The starting design was a nanobody that laid its CDR1 and CDR3 loops across a mostly helical face of a bacterial Fido domain-containing protein.

Target sequence: MSETIVFLTIEHIAAVHKRMLDEFGGDSAIRDQDLMESAVAMPRAQFEGKRLHSNLSEMAAAYLFHICWNQPFVDGSKRTALTAAEIFLLLNDAMLKATNKELEKLTIGIAEGAVSKQQTMEFFKEHVIQT

Starting nanobody: QVQLQESGGGLVQAGGSLRLSCAKSGRTTFSFDMGWFRQAPGKEREFVAAISSNGRSTNYADSVKGRFTILRDKGMNTAYLQMNSLEPEDTAVYYCAAGVFDIRVFGGLNFWGQGTQVTVSS

Computed backbone of the complex, before any changes:
Amino acid sequence: MSETIVFLTIEHIAAVHKRMLDEFGGDSAIRDQDLMESAVAMPRAQFEGKRLHSNLSEMAAAYLFHICWNQPFVDGSKRTALTAAEIFLLLNDAMLKATNKELEKLTIGIAEGAVSKQQTMEFFKEHVIQT
Amino acid sequence: QVQLQESGGGLVQAGGSLRLSCAKSGRTTFSFDMGWFRQAPGKEREFVAAISSNGRSTNYADSVKGRFTILRDKGMNTAYLQMNSLEPEDTAVYYCAAGVFDIRVFGGLNFWGQGTQVTVSS
Repeated sequence: MSETIVFLTIEHIAAVHKRMLDEFGGDSAIRDQDLMESAVAMPRAQFEGKRLHSNLSEMAAAYLFHICWNQPFVDGSKRTALTAAEIFLLLNDAMLKATNKELEKLTIGIAEGAVSKQQTMEFFKEHVIQT
Repeated sequence: QVQLQESGGGLVQAGGSLRLSCAKSGRTTFSFDMGWFRQAPGKEREFVAAISSNGRSTNYADSVKGRFTILRDKGMNTAYLQMNSLEPEDTAVYYCAAGVFDIRVFGGLNFWGQGTQVTVSS
């Protein structure tokens, strides 16, 4: 039967972004609302009734990749993307086990176009553990 | 794997004071909003107090304003509820809550402690 997965909403992502800016500073403006909505919708996206992301690792990777790639905020998109992926996993009884240096390198690589969506999903598959 | 452990509950006379503590443990890279709810017998669980993840914002239920103070330590993993001028109507099980988001708004996403009994006798 179906599993109940807790997905993040636009309101959740906005709250994450605000928290990142409260901690690290920067412009709170949204650069592109449509790109934000698109990125947030991707982890739960379906095509012809089937999920595009079949497990928690792929879904969390989709949060990181699409928010980081779309850069919907003037400031803080990378930090928001990583935090959103981590929160998604936490709410679904999982965690991302990786060093800060590994996560920074991955996140920068996504933003610069050096790391693909597939590579991001493979990273999460190898580093997500159930808690 | 976020775990919350309450302490400090007990029996106290009306007009007295108690201090509840809630220690959050578990590996996280994210700071949590923390707070307290309470449930008296036969009543629904109700909000008492909340403190933001950075400690800068607090909120209180009207019934406890001026009597209760929520605090958190510098490490942000422990929240305290200082309860002064206690009344019999404050008798309840007090539950610590921690949330990645505002615990009042996104209650379904909160992590909860087991609860600690506070009994205020006249």

All structures and binding effects described here were computed, and none was measured. Residues are numbered sequentially along each chain, without an antibody numbering scheme.

In CDR3, F101 lay against target L8, H12, A15, V16 and I87, while binder V100, F106, L109 and F111 together covered target H12, I87, L90 and L91. From CDR1, F30 met target T83 and I87, F32 met L90, and R27 rested on M95. Among the polar contacts, target R19 formed a salt bridge with binder D33 and hydrogen bonds with the backbones of S31 and V100, and target E86 hydrogen-bonded to binder T29.

The first design, G99S/L109F in CDR3, was superior to the start by the score and became the baseline, the running best on which further mutations were made. Position 99 had no steady target contact before or after, and F109 gave up the leucine's contacts with target H12 and L91. Binder V100 and F101 now reached L91, and T29 gained a backbone hydrogen bond to target E86, while S31 lost its bond to target R19 and F101 left A15. The benefit may have come from this resettling of the loops, but neither mutation could be credited alone.

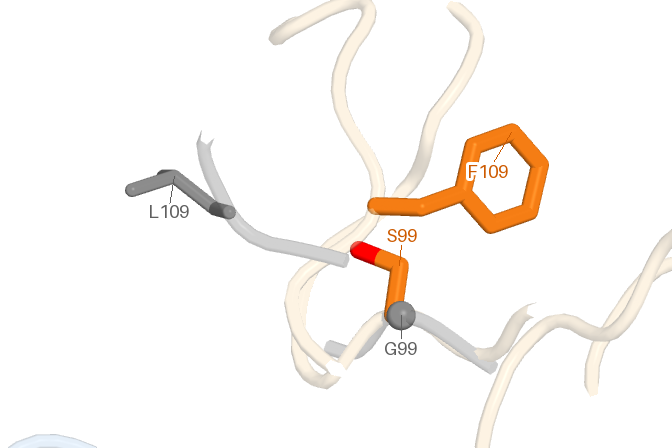
G99S/L109F is shown with the old binder laid onto the new pose, old side chains in gray and new in orange; target residues, blue in close-ups, are too distant to appear here. Each close-up shows one of several predicted models, with close polar atoms joined by dashes; a bond that most other predictions lack is treated as absent in the text.

F30Q/D102S was predicted to be severely damaging. In the baseline, F30 of CDR1 lay against target T83, E86, I87 and L90, whereas D102 of CDR3 only grazed R19. The mutant could not be placed reliably on the target. Replacing a well-packed ring with a polar amide was the likelier cause, although the two mutations were not separated.

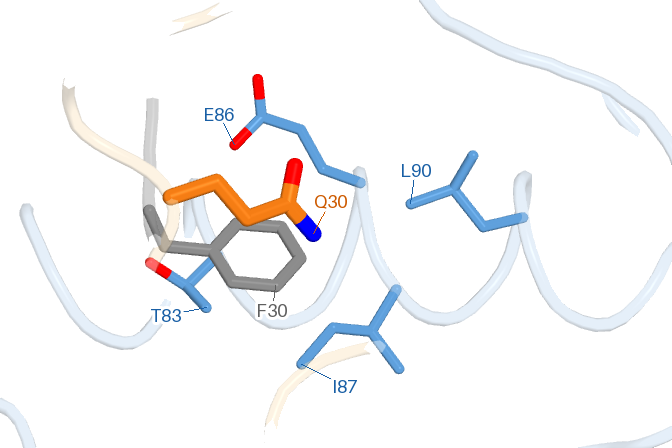
F30Q is shown with target T83, E86, I87 and L90.

S53Q/F101I was inferior to the baseline by the score. In CDR2, Q53 leaned on target R19, which the serine had scarcely reached. I101 kept target V16 and I87 but exchanged H12 and L91 for packing against A15 and R19. Binder V105 and F106 found new contacts, yet V100 lost both target L91 and its bond to R19, and F106 left E11. A smaller, branched side chain may have filled the ring's space poorly, though Q53 could also have contributed.

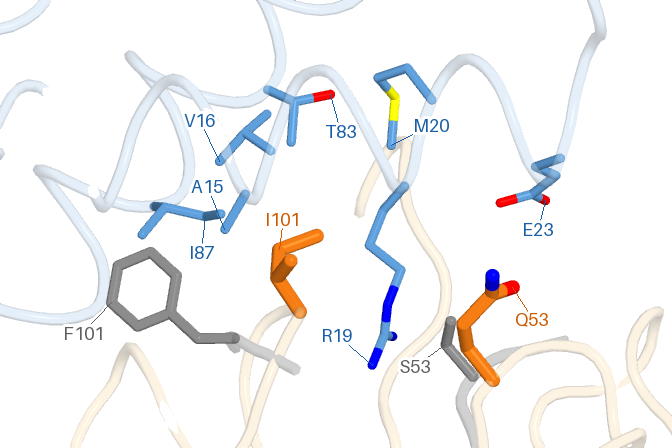
S53Q/F101I is shown with target residues including A15, V16, R19, E23 and I87.

The score placed S31T/F109I far below the baseline. T31 restored a backbone hydrogen bond to target R19, and I109 touched target L91. However, binder V100 lost L91, and both the T29 backbone bond and the F30 contact with target E86 disappeared. What the mutated residues gained was apparently worth less than what the others lost.

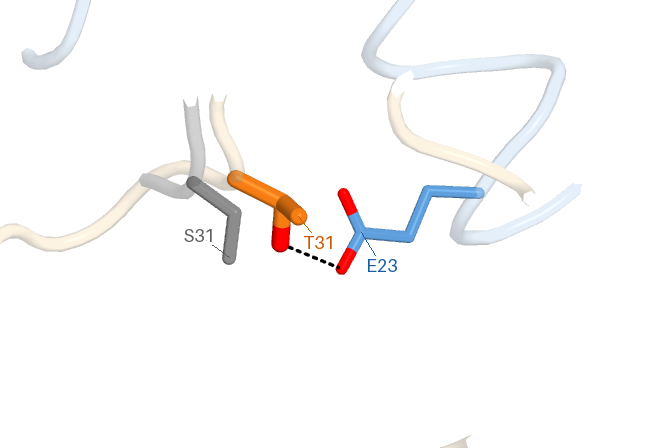
S31T is shown with target E23.

G107P, in CDR3, was predicted to be strongly advantageous and was carried into the baseline. Neither glycine nor proline made a steady contact with the target, so the contacts did not explain the gain. Glycine allows many backbone conformations and proline few, so one possibility is that the mutation held the loop in a shape suited to the target.

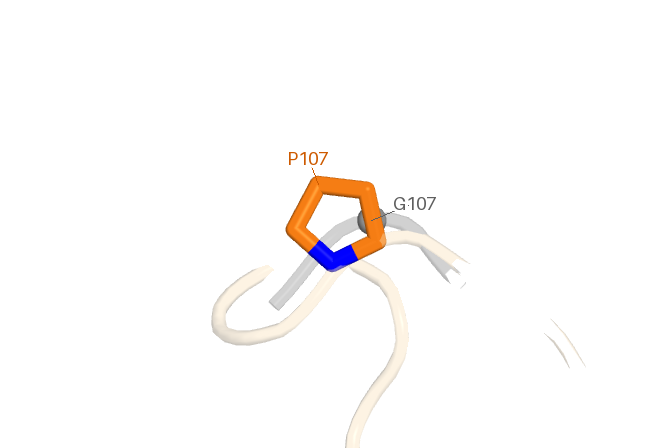
G107P is shown, with no target residue near enough to draw.

F30Y was far inferior by the score to this new baseline. The tyrosine kept target T83 and I87 but lost E86 and L90, and binder V100 lost its backbone bond to target R19. Tyrosine adds only a hydroxyl, but that group needs room and a hydrogen-bonding partner, which this site may not have offered.

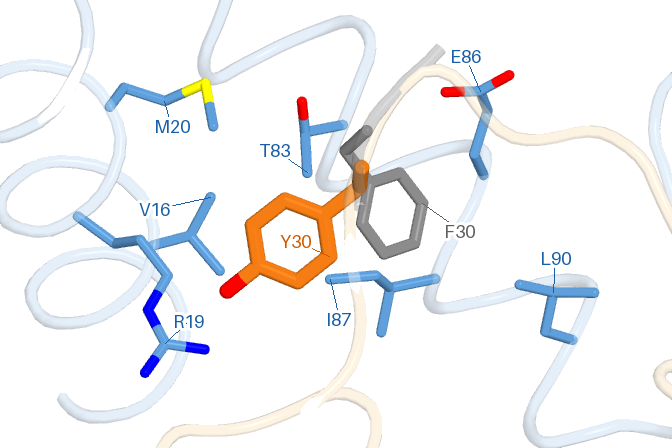
F30Y is shown with target V16, R19, M20, T83, E86, I87 and L90.

For S53N/F101Y, the prediction was heavy damage. Baseline S53 hydrogen-bonded to target E23, whereas N53 had no steady partner. Y101 retained target V16 and I87 and reached T83, but left H12 and L91. Target R19 lost binder D33 and V100, paired with D102 instead, and lay near the positive charge of binder R104. A new contact between V100 and target L90 evidently did not compensate, and either mutation could have driven the rearrangement.

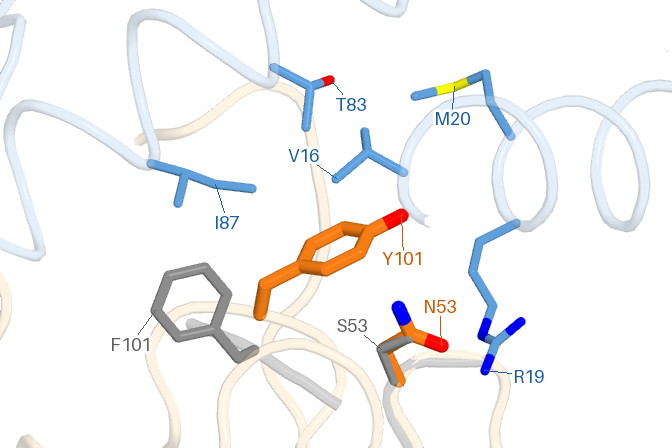
S53N/F101Y is shown with target V16, R19, M20, T83 and I87, the old binder laid onto the new pose.

R27S was predicted to be tolerated, leaving the baseline unchanged. The CDR1 arginine had hydrogen-bonded to the backbone of target A98, while the serine merely brushed M95 and L96. That bond therefore seemed to add little, as is common when a flexible side chain can bond to water instead.

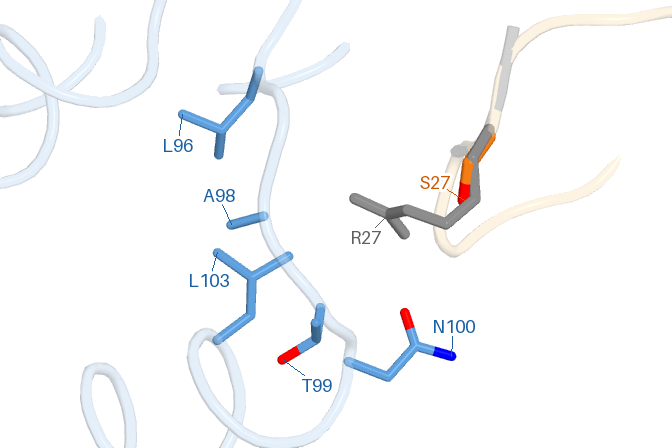
R27S is shown with target L96, A98, T99, N100 and L103.

F101Q was far inferior by the score. The phenylalanine had spanned target H12, V16, I87 and L91, and with glutamine no dependable binding arrangement emerged. This single mutation pointed to position 101 as an anchor, probably because its largely nonpolar surroundings offered an amide little in return for shedding water.

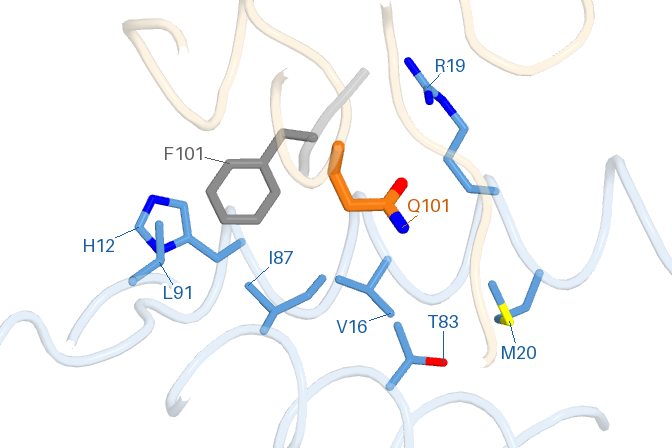
F101Q is shown with target residues including H12, V16, I87 and L91.

The next design, S53D/F106Q, was predicted to be very damaging. D53 traded the serine's hydrogen bond to target E23 for a salt bridge with R19. In CDR3, F106 had covered target E11, H12 and A15, of which Q106 kept only H12. Binder D102 and the like-charged R104 drew close to R19, and V100 lost its bond there. Reduced aromatic packing and a disturbed charge arrangement were both plausible causes, and the added salt bridge did not rescue the design.

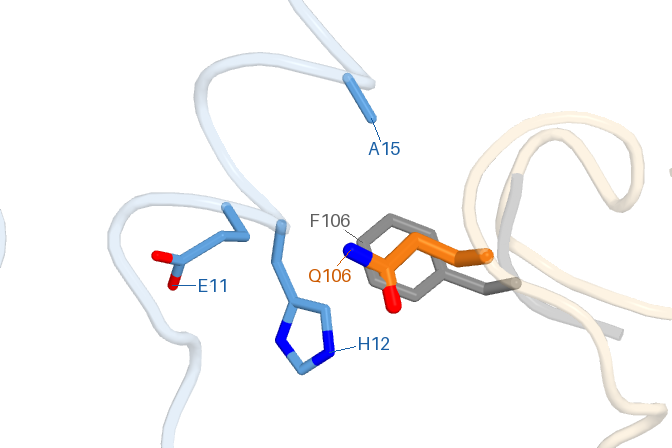
F106Q is shown with target E11, H12 and A15.

N110M, in CDR3, scored about level with the baseline and was not kept. Methionine settled against target L91, which asparagine had only skimmed, and binder D102 gained a salt bridge with target R19. In exchange, F101 lost target V16, V100 lost its bond to R19, and binder R104 approached that arginine. The gains and losses appeared to cancel.

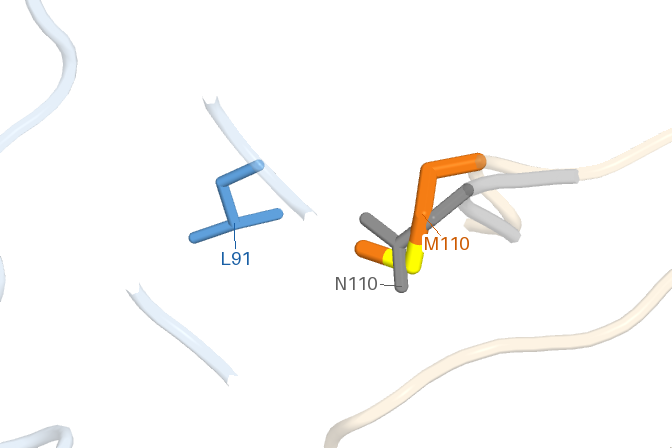
N110M is shown with target L91.

F101S was predicted to be severely damaging. Without the ring that had contacted target H12, V16, I87 and L91, the nanobody's placement became uncertain. Serine is both small and polar, so the result agreed with the glutamine design in suggesting a need for nonpolar bulk here.

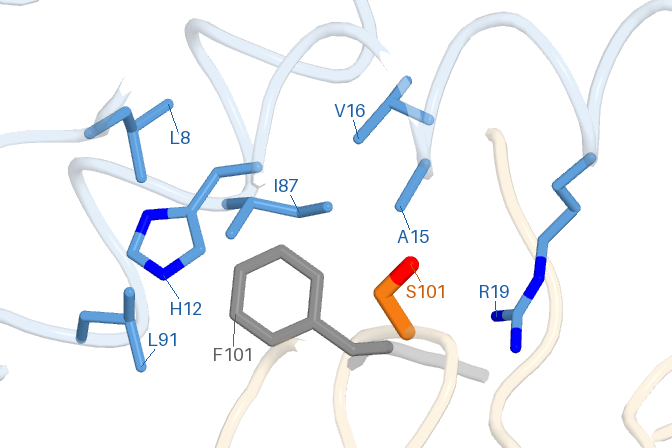
F101S is shown with target L8, H12, A15, V16, R19, I87 and L91.

S31E was tolerated in the prediction, and the baseline stood. Serine had made only glancing contact with target R19, and glutamate found no steady partner despite its complementary charge. Binder V100 again lost its backbone bond to R19. As with N110M, this brought no clear penalty, so that loss alone was unlikely to explain the damage in other designs.

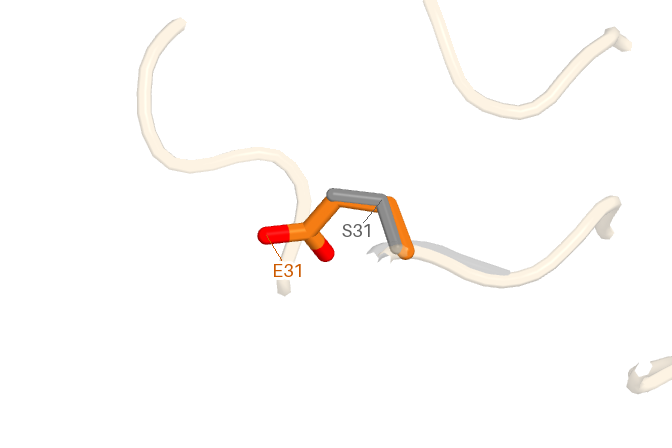
S31E is shown, with no target residue within drawing range.

By the score, G26R/N110K was inferior. In CDR1, R26 rested on target M95, which glycine had hardly reached, but it also brought a positive charge near target K97. K110 replaced a faint contact with target L91 by a salbridge to D93, and binder S53 gained a hydrogen bond to target R19. Repulsion from K97 or the loss of glycine's flexibility may have outweighed these additions, though a cost from K110 could not be excluded.

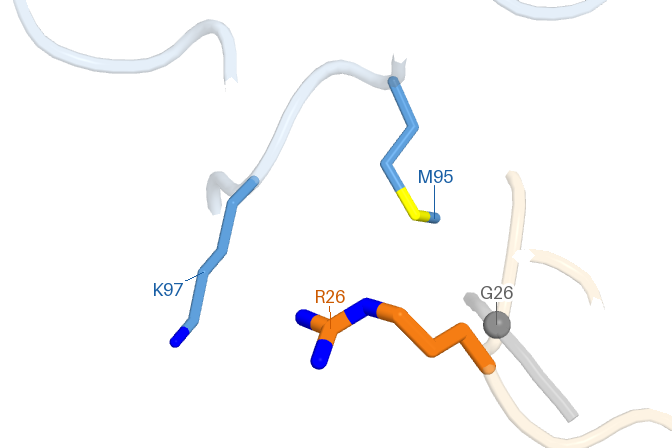
G26R is shown with target M95 and K97.

T29H was predicted to be neutral and was not adopted. Histidine preserved both the backbone and side-chain hydrogen bonds to target E86, exchanged L82 for L103, and bonded to the backbone of A98. Binder T28 also gained contact with target L90. Keeping the hold on E86 may have been what mattered, since the additions brought no net benefit.

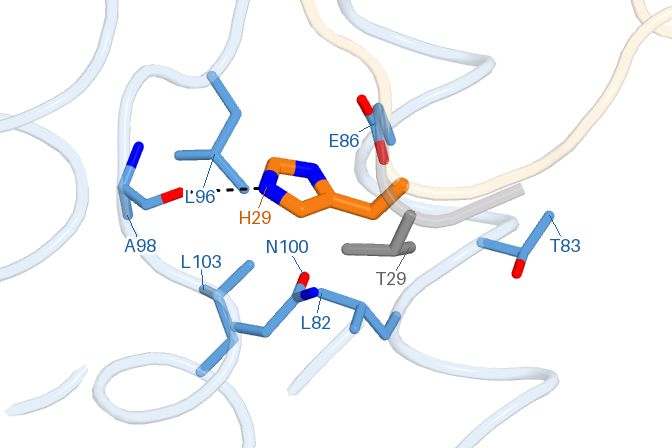
T29H is shown with target residues including L82, E86, A98 and L103.

F109D was far inferior by the score. Although F109 had no steady target contact, D109 hydrogen-bonded to target H12, and binder S31 regained its backbone bond to R19. Meanwhile T29 lost its packing and backbone bond with target E86, echoing S31T/F109I. F109 may therefore have acted indirectly, supporting a pose that seated CDR1 against E86.

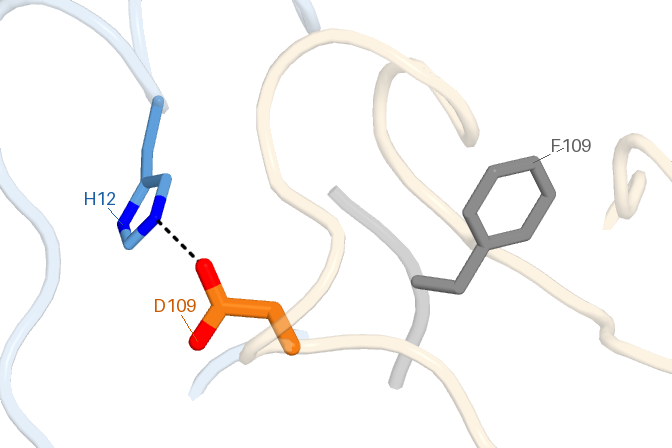
F109D is shown with target H12, the old binder laid onto the new pose.

The best design overall was G99S/G107P/L109F, which was far superior to the start by the score and had a confidently predicted interface.

Final nanobody: QVQLQESGGGLVQAGGSLRLSCAKSGRTTFSFDMGWFRQAPGKEREFVAAISSNGRSTNYADSVKGRFTILRDKGMNTAYLQMNSLEPEDTAVYYCAASVFDIRVFPGFNFWGQGTQVTVSS

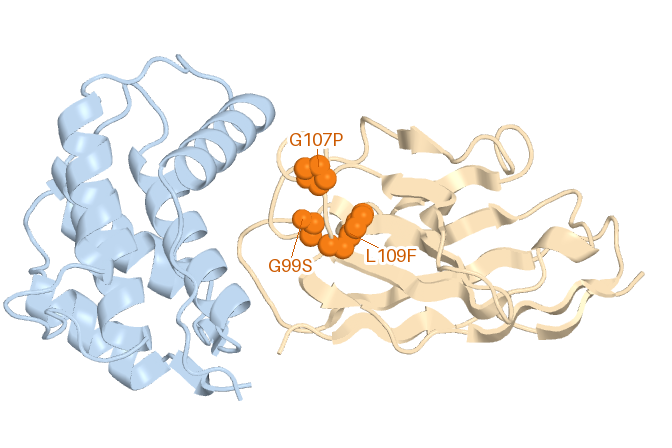
The final complex is shown with the target in pale blue, the binder in pale orange and the side chains from G99S/G107P/L109F as orange spheres.

Against this target, the predictions favored phenylalanine at two binder positions: F30 against target T83, E86, I87 and L90, and F101 against target H12, V16, I87 and L91. Binder V100 extended this nonpolar core over target I87 and L91, and F106 covered E11, H12 and A15. Around it, the preferred arrangement had a hydrogen-bonding threonine or histidine at binder position 29 facing target E86, an acidic D33 paired with target R19, and a small, polar S53 bonded to target E23. The predictions also favored P107 and the S99/F109 pair in CDR3, none of which steadily touched the target, suggesting that loop shape was the source of the gains.

Binder positions 27, 31 and 110 each accepted a substitution without benefit. The predictions disfavored polar replacements for F101, even an added hydroxyl on F30, and aspartate at 109. Paired mutations argued less directly against isoleucine or tyrosine at 101, replacing S53 or F106, and placing positive charge near target K97. New hydrogen bonds and salt bridges were not favored when they came at the expense of the aromatic packing or the hold on target E86.